# A minibinder on the basic surface of an EVE domain

The surface covered by this binder lay on an EVE domain-containing protein from unclassified Theionarchaea. It spanned helices, loops and a few strand residues, and was rich in lysine and arginine, whose side chains offer both a positive tip and a hydrocarbon stem. Glycines, histidines and amide side chains lay among them.

Target sequence: MTHWLSITNRENWKVVQQQKIWGVAERHKNTINKVAPGDQLLFYLIGELIDGQQLESAIGGQAEVASDVFRDTRKIFGSGSVKKKTETFPLRIKLSNVRLFTKEIPFKLLIADLEFIKNKRKWSGHIQGKAMRMISEKDFKRITRSAE

Starting 65-residue minibinder: QTLEEIFDSIAEEFAAPSGFTREDLRIGFRDSLADPFGVDPDFMSEAEFDRYFDAFLARLDRYRQ

Predicted structure:
């Protein structure tokens, strides 16, 4: 059983909740191909400026992986970037037990305790550019206990 | 899988997003070598890692054409 951080925006987090599907761009194939049924996901929501409001990065919820990776080019996710408006996030996994946390956990409150954040000053370097990353069971439990 | 193929795969992953500092790329490259590719940076010297990082940066520049 492997634990993962899935990195997305708030628009696509709503799609995950509605569709019970997670998807990543083709360039992330080497990471998502390591995902297996029974693996656990936490959803990291990037910092965003929405309607003049700065929303801070946070952990929004969790899910369990319910399928192997499959390909689907049906457009259900927003692109998030003007540069790649045709992006479909075609490498997908089905999810079970999708749970929206009652309150998002501000990520900055977690940084000091997380093993995978080795550079505390430049912590965003461990997140930027990725759609998914592996995390330890200890880090997974540290995050989920904050949502209890 | 060869080191060149690994560097190419990581470069492809980082090529689409923009605005990364060199420090951000260094952190991300180090992380990606370990997972998913199983190349442990803790078993190499700083000089060896710097050579790998420079090779990766050169490949990244080609992907951003």
């Amino acid at each position: 059983m492997t634990h993962w951080l899935s990195i997305t925006n708030r628009e696509n987090w709503k799609v995950v909740q509605q569709q019970k599907i997670w998807g990543v761009a083709e360039r992330h194939k080497n990471t998502i191909n390591k995902v297996a049924p029974g693996d656990q996901l936490l959803f990291y929501l990037i910092g965003e400026l929405i309607d003049g409001q700065q929303l801070e990065s946070a952990i929004g919820g969790q899910a369990e992986v319910a399928s192997d990776v499959f390909r689907d080019t049906r457009k259900i996710f927003g692109s998030g970037s003007v540069k790649k408006k045709t992006e479909t996030f075609p490498l997908r996994i089905k999810l079970s037990n999708v749970r929206l946390f009652t309150k998002e956990i501000p990520f900055k409150l977690l940084i000091a305790d997380l093993e995978f954040i080795k550079n505390k000053r430049k912590w965003s370097g461990h997140i930027q550019g990725k759609a998914m990353r592996m995390i330890s069971e200890k880090d997974f439990k540290r995050i989920t206990r904050s949502a209890e | 899988q060869t080191l060149e193929e690994i560097f190419d795969s990581i470069a492809e992953e980082f090529a689409a997003p923009s605005g990364f500092t060199r420090e951000d790329l260094r952190i991300g490259f180090r992380d990606s070598l370990a997972d998913p590719f199983g190349v442990d940076p803790d078993f190499m010297s700083e000089a060896e890692f710097d050579r790998y990082f420079d090779a990766f940066l050169a490949r990244l520049d080609r992907y951003r054409q």

All structures and effects described here were computed predictions, not measurements. Each mutant was made from the running best and compared with it, and every swap was in the binder.

## 1. F14V+D24Q

With F14V+D24Q, predicted association with the target deteriorated sharply. In helix 1, F14 had rested on target G129, a contact the shorter valine did not keep. In helix 2, D24 had formed a salt bridge with target K122; the neutral glutamine instead lay against target G125 and hydrogen-bonded to Q128. Binder A16 also left target R27. The new contacts apparently did not repay these losses, and the starting design remained the running best.

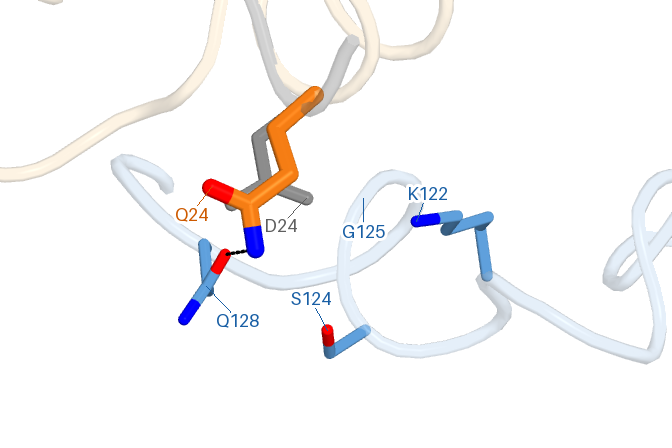
D24Q near target K122, G125 and Q128, with the old side chain gray, the new one orange and target residues blue. In every panel, a dashed line is a polar contact in that particular model; the text counts only contacts that most of the models share.

## 2. E12L+D24E

For E12L+D24E, the prediction was much weaker binding than for the running best. E12, in helix 1, had lain against target R27 and paired with K29, and leucine held neither. E24 kept its charge but lost target K122, suggesting that reach mattered too. The binder shifted, separating its A16 from target R27 and its P36 from target K34.

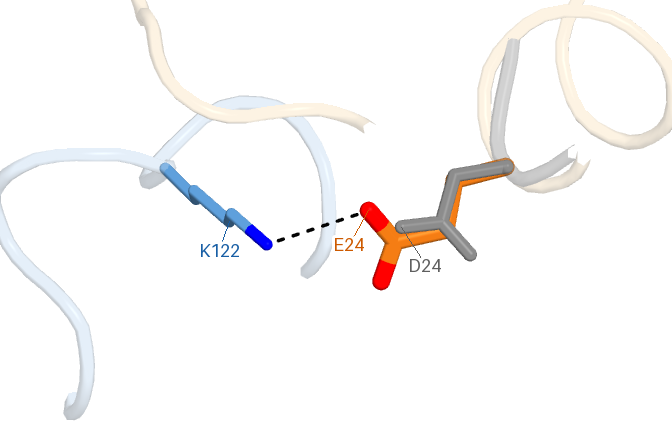
D24E and target K122, with the old binder laid onto the new pose.

## 3. E12L+P36D

The E12L+P36D mutant was expected to bind far less avidly than the running best. Loop residue P36 had nestled against target N30, T31 and K34, with a backbone hydrogen bond to K34. Aspartate replaced its rigid ring, while leucine removed the charge facing target K29. The mutant could not be placed reliably, so its contacts were unknown.

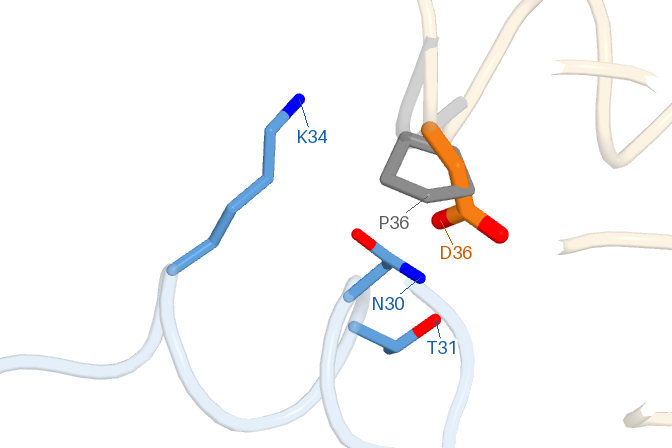
P36D overlaid on the earlier pose, beside target N30, T31 and K34.

## 4. E12Q+F37D

E12Q+F37D seemed to hurt modelled binding severely. Glutamine kept the size of E12 but could not form its salt bridge to target K29. Aspartate removed the aromatic loop side chain that had leaned on target N30. No dependable arrangement emerged to show which loss mattered more.

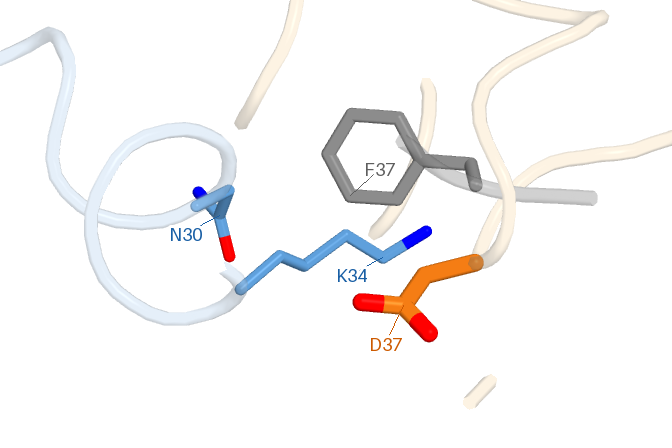
F37D overlaid on the earlier pose, near target N30 and K34.

## 5. P17N+F20I

As for P17N+F20I, the binder ended up with better predicted binding. Both swaps lay in the loop between helices 1 and 2. N17 only grazed target G129, as proline had, while I20 kept the phenylalanine's contact with target Q128 but left G129. These contacts did not explain the gain, though a more flexible loop may have settled more easily. Both swaps were carried forward into the new running best.

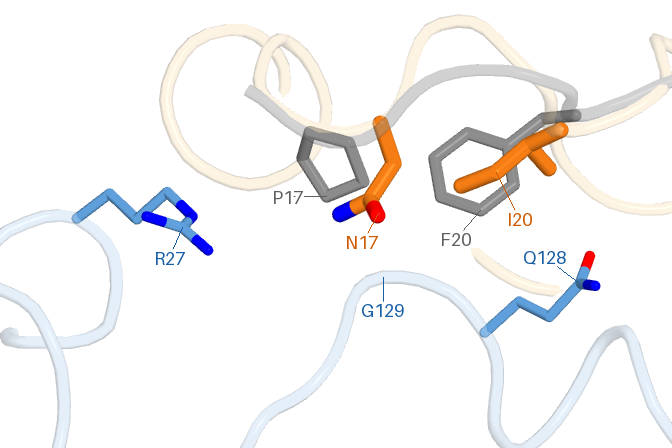
P17N and F20I with target R27, Q128 and G129.

## 6. E12W+E23Q

With E12W+E23Q, computed association fell steeply. In this running best, E12 lay along target R27, while E23 in helix 2 paired with target R121 and touched K122. The mutant had no trustworthy placement. Neutralizing two acids beside a basic surface was a plausible cause, as was the bulk of tryptophan.

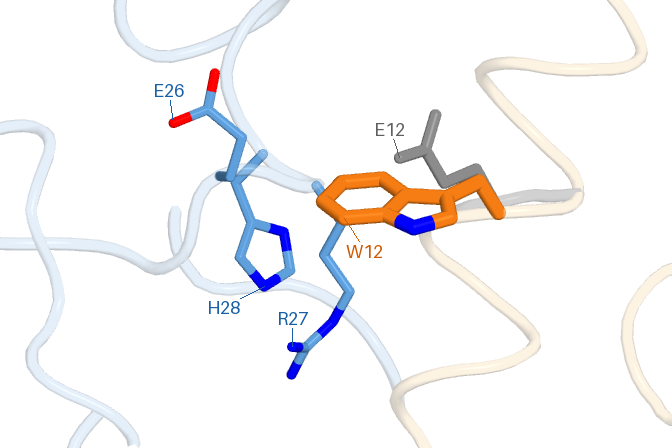
E12W superimposed on the earlier pose, near target E26, R27 and H28.

## 7. A16E+D35Y

For A16E+D35Y, the prediction was improved binding relative to the running best. Loop residue E16 kept alanine's contact with target R27 and added a salt bridge to K84. In the loop after helix 2, Y35 gave up aspartate's salt bridge to target K34 but lay against that lysine, retained M134 and reached W4. Binder G28 gained a backbone hydrogen bond to target K130, while binder P36 lost its own to target K34.

The new ion pair and the broad aromatic face could each have helped, but their effects were not separated. Both swaps joined the running best.

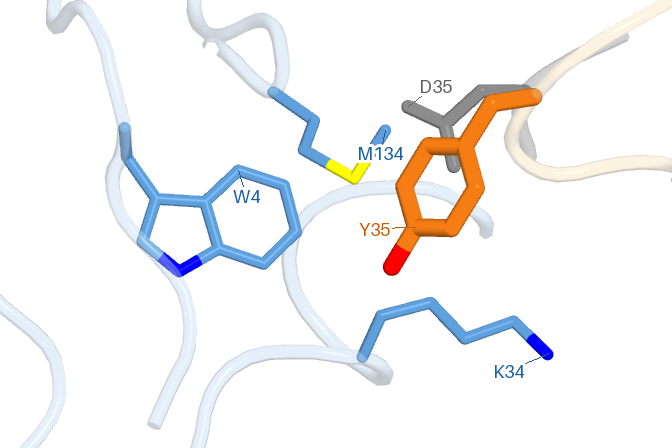
D35Y among target W4, K34 and M134.

## 8. E13M+D31A

The E13M+D31A mutant was predicted to bind much less avidly than the running best. E13, in helix 1, had hydrogen-bonded to target H28 and made a backbone hydrogen bond with R27. D31, in helix 2, had hydrogen-bonded to target H126 and paired with R133. Nonpolar replacements could not reproduce those polar side-chain bonds, which may explain why no clear binding mode was found.

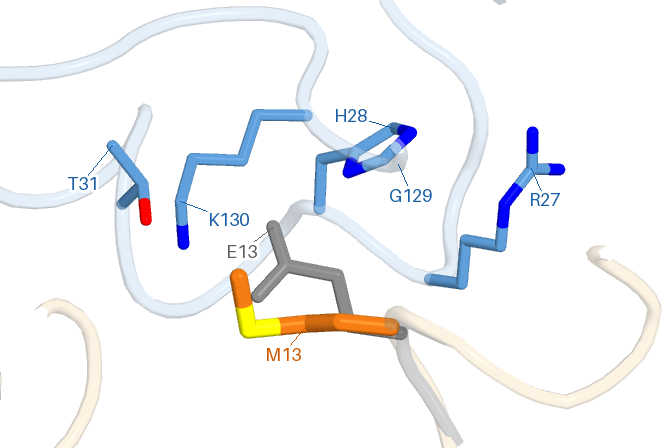
E13M set on the earlier pose, near target R27, H28 and K130.

## 9. E23A+G28Y

E23A+G28Y appeared very harmful to predicted binding. E23 now bridged to both target R121 and K122, which alanine could not do. G28, in helix 2, had approached target K130 closely enough for a backbone hydrogen bond, probably leaving little room for tyrosine. Crowding remained an inference, since the mutant's position was uncertain.

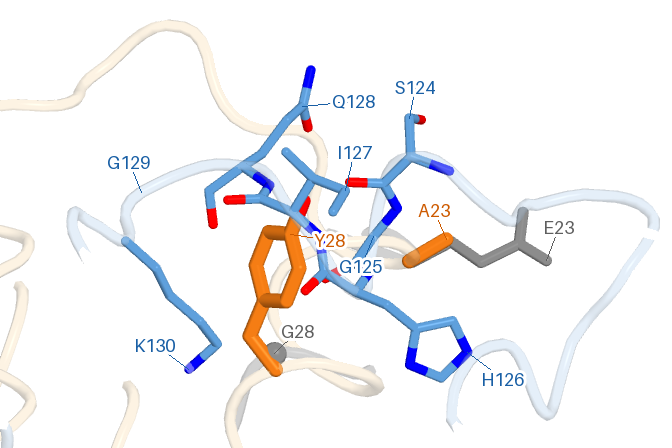
G28Y and E23A on the earlier pose, with the target stretch from S124 to K130.

## 10. N17L+S18W

As for N17L+S18W, the binder ended up far worse in computed binding. L17 settled against target Q128, whereas asparagine had only brushed G129. W18, like the serine before it, found no lasting partner. The binder moved, drawing its E16 off target R27 and its Y35 off target W4 and K34. The more hydrophobic loop seemed to gain a local contact at the expense of the wider fit.

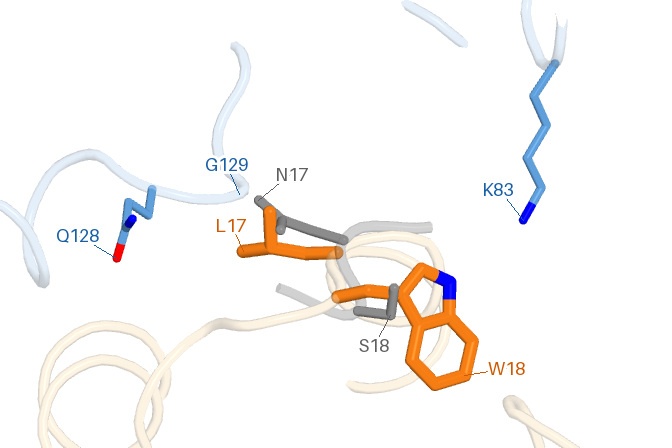
N17L and S18W with target K83, Q128 and G129.

## 11. N17D+D24E

With N17D+D24E, modelled association deteriorated greatly. N17 had skimmed target G129, and D24 in this running best sat against target G125. The mutant's contacts could not be established. Added negative charge was evidently not enough, even on this basic surface; perhaps the longer glutamate fitted poorly so near the target backbone.

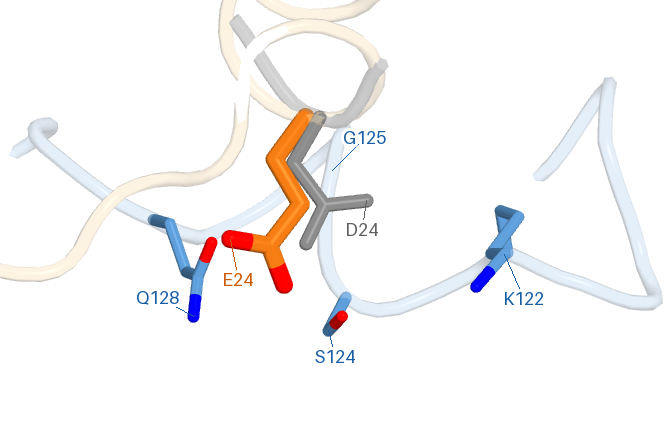
D24E overlaid on the earlier pose, near target K122, S124, G125 and Q128.

## 12. E23A+F37L

For E23A+F37L, computed binding was greatly weakened relative to the running best. A23 still touched target K122, but the salt bridges to it and R121 were gone, and L37 did not keep the ring's contact with target N30. Binder Y35 left target W4, and binder P36 left target N30 and K34. A new hydrogen bond from binder S9 to target N30 and closer contact between binder N17 and target G129 apparently could not compensate.

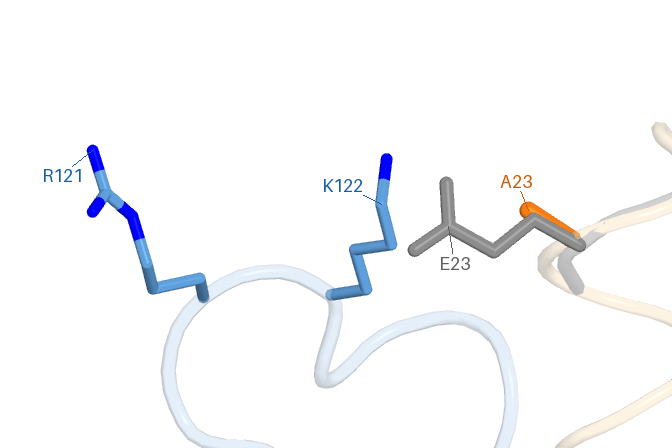
E23A beside target R121 and K122.

## 13. E12L+I20L

The E12L+I20L mutant was expected to hold the target far less avidly than the running best. E12 had again been lying on target R27 and pairing with K29, while I20 met target Q128. No reliable complex was obtained. The lost charge was a likely cause, although the altered branching at position 20 could not be excluded.

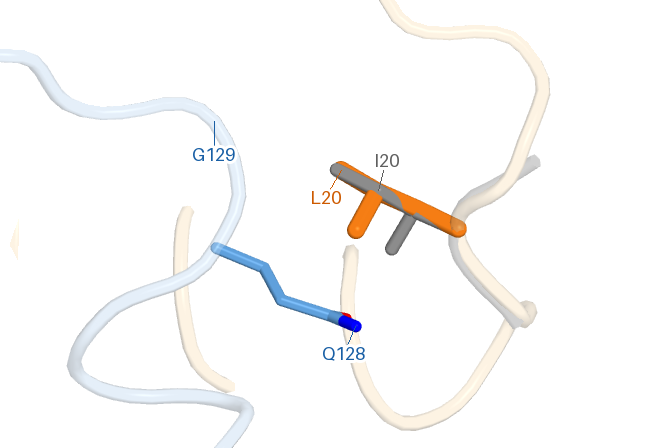
I20L superimposed on the earlier pose, beside target Q128 and G129.

## 14. E13I+F14K

E13I+F14K seemed to damage modelled binding badly. Isoleucine removed the carboxylate beside target H28, and lysine replaced the ring that had covered target G129. Helix 1 thus became more positive opposite a basic patch. Repulsion was plausible, but the mutant's placement was too doubtful to confirm it.

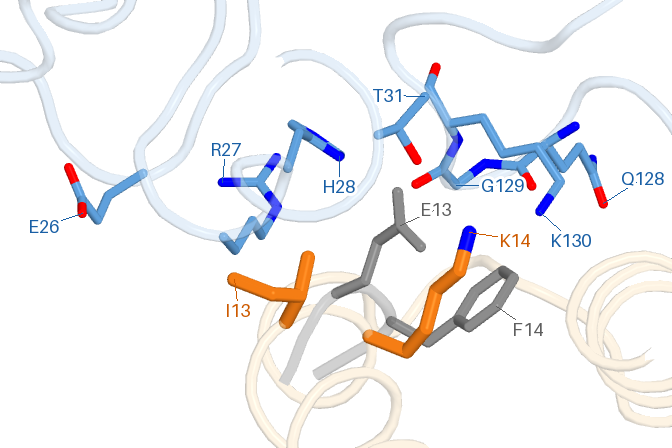
E13I and F14K on the earlier pose, near target R27, H28, G129 and K130.

## 15. I20V+E23L

As for I20V+E23L, predicted binding ended up much worse. Valine shortened the side chain that had met target Q128. Leucine offered hydrocarbon where E23 had paired with target R121 and K122, and bulk may have been a poor substitute for charge. The new contacts remained unresolved.

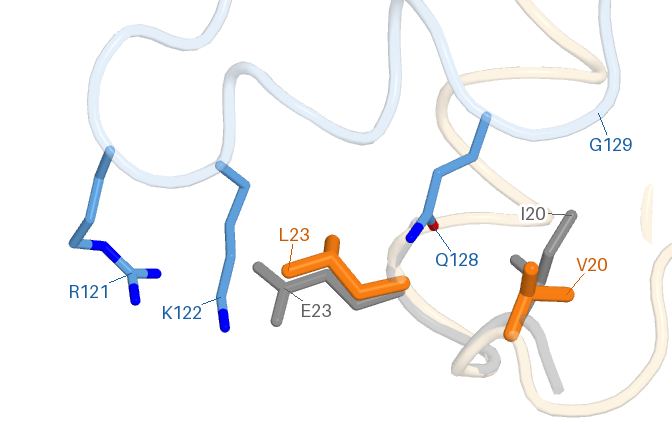
I20V and E23L on the earlier pose, with target R121, K122, Q128 and G129.

## 16. S9P+F14L

With S9P+F14L, computed association declined sharply. S9 had scarcely reached target N30, but proline lacks a backbone amide hydrogen and may have distorted helix 1. Leucine also removed the flat face that F14 had presented to target G129. No convincing orientation was found, and either swap could have been responsible.

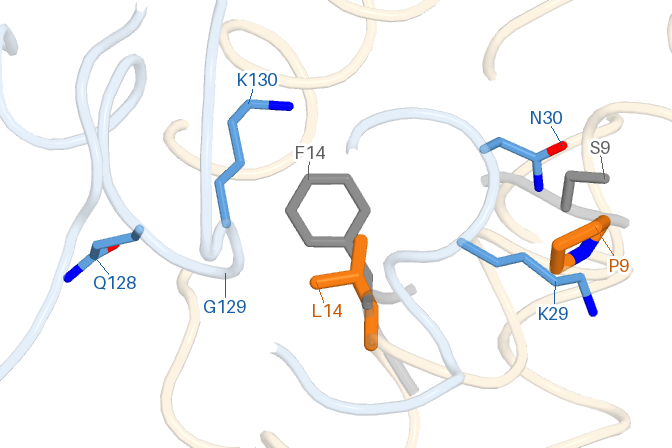
S9P and F14L on the earlier pose, near target K29, N30 and G129.

## 17. E23A+I27M

For E23A+I27M, the prediction was far weaker binding than for the running best. I27, in helix 2, had fitted among target N119, K122, G125 and H126. Flexible methionine may have filled that site less well, while alanine again removed the partner of target R121 and K122. The mutant could not be positioned with confidence.

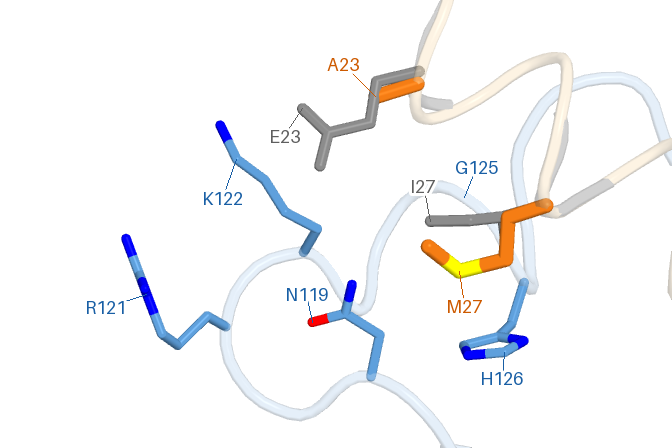
E23A and I27M with target N119, R121, K122, G125 and H126.

## The final design and the target's preferences

The overall best was mutant 7, carrying A16E+P17N+F20I+D35Y. Its predicted binding was far better than that of the starting design, and its interface was modelled with confidence.

Final sequence: QTLEEIFDSIAEEFAENSGITREDLRIGFRDSLAYPFGVDPDFMSEAEFDRYFDAFLARLDRYRQ

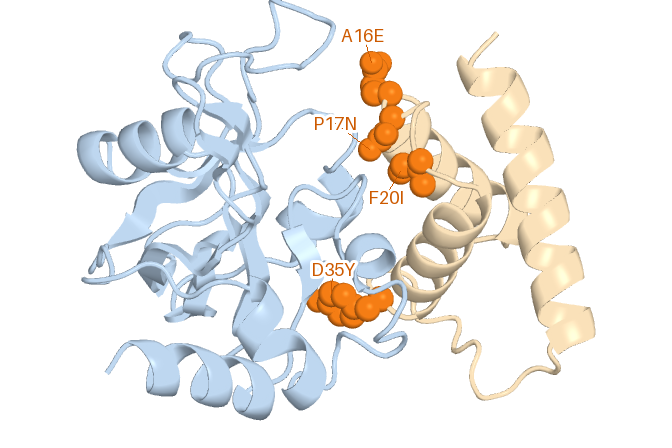
The whole final complex, with the target pale blue, the binder pale orange and side chains that differ from the start shown as orange spheres.

The predictions favored acids placed opposite particular target partners: binder E12 at target K29, E13 at H28, E16 at K84, E23 at R121 and K122, and D31 at H126 and R133. Among these they favored closely fitted rings and nonpolar side chains: binder F14 on target G129, I20 on Q128, I27 beside G125 and H126, Y35 against W4, K34 and M134, and P36 and F37 by N30. The best design also kept short residues along helix 2, with D24 against target G125, and G28 and S32 hydrogen-bonded to target K130.

Because swaps always came in pairs, no single residue's contribution was isolated. The most consistent warnings were against neutralizing binder E12, E13 or E23, replacing the ring of F14 or F37, and lengthening D24. Bulk at positions 17, 18 or 28 and proline within helix 1 were also disfavored, on thinner evidence. Overall, the predictions favored acids that could reach a partner, supported by snug packing, over negative charge alone.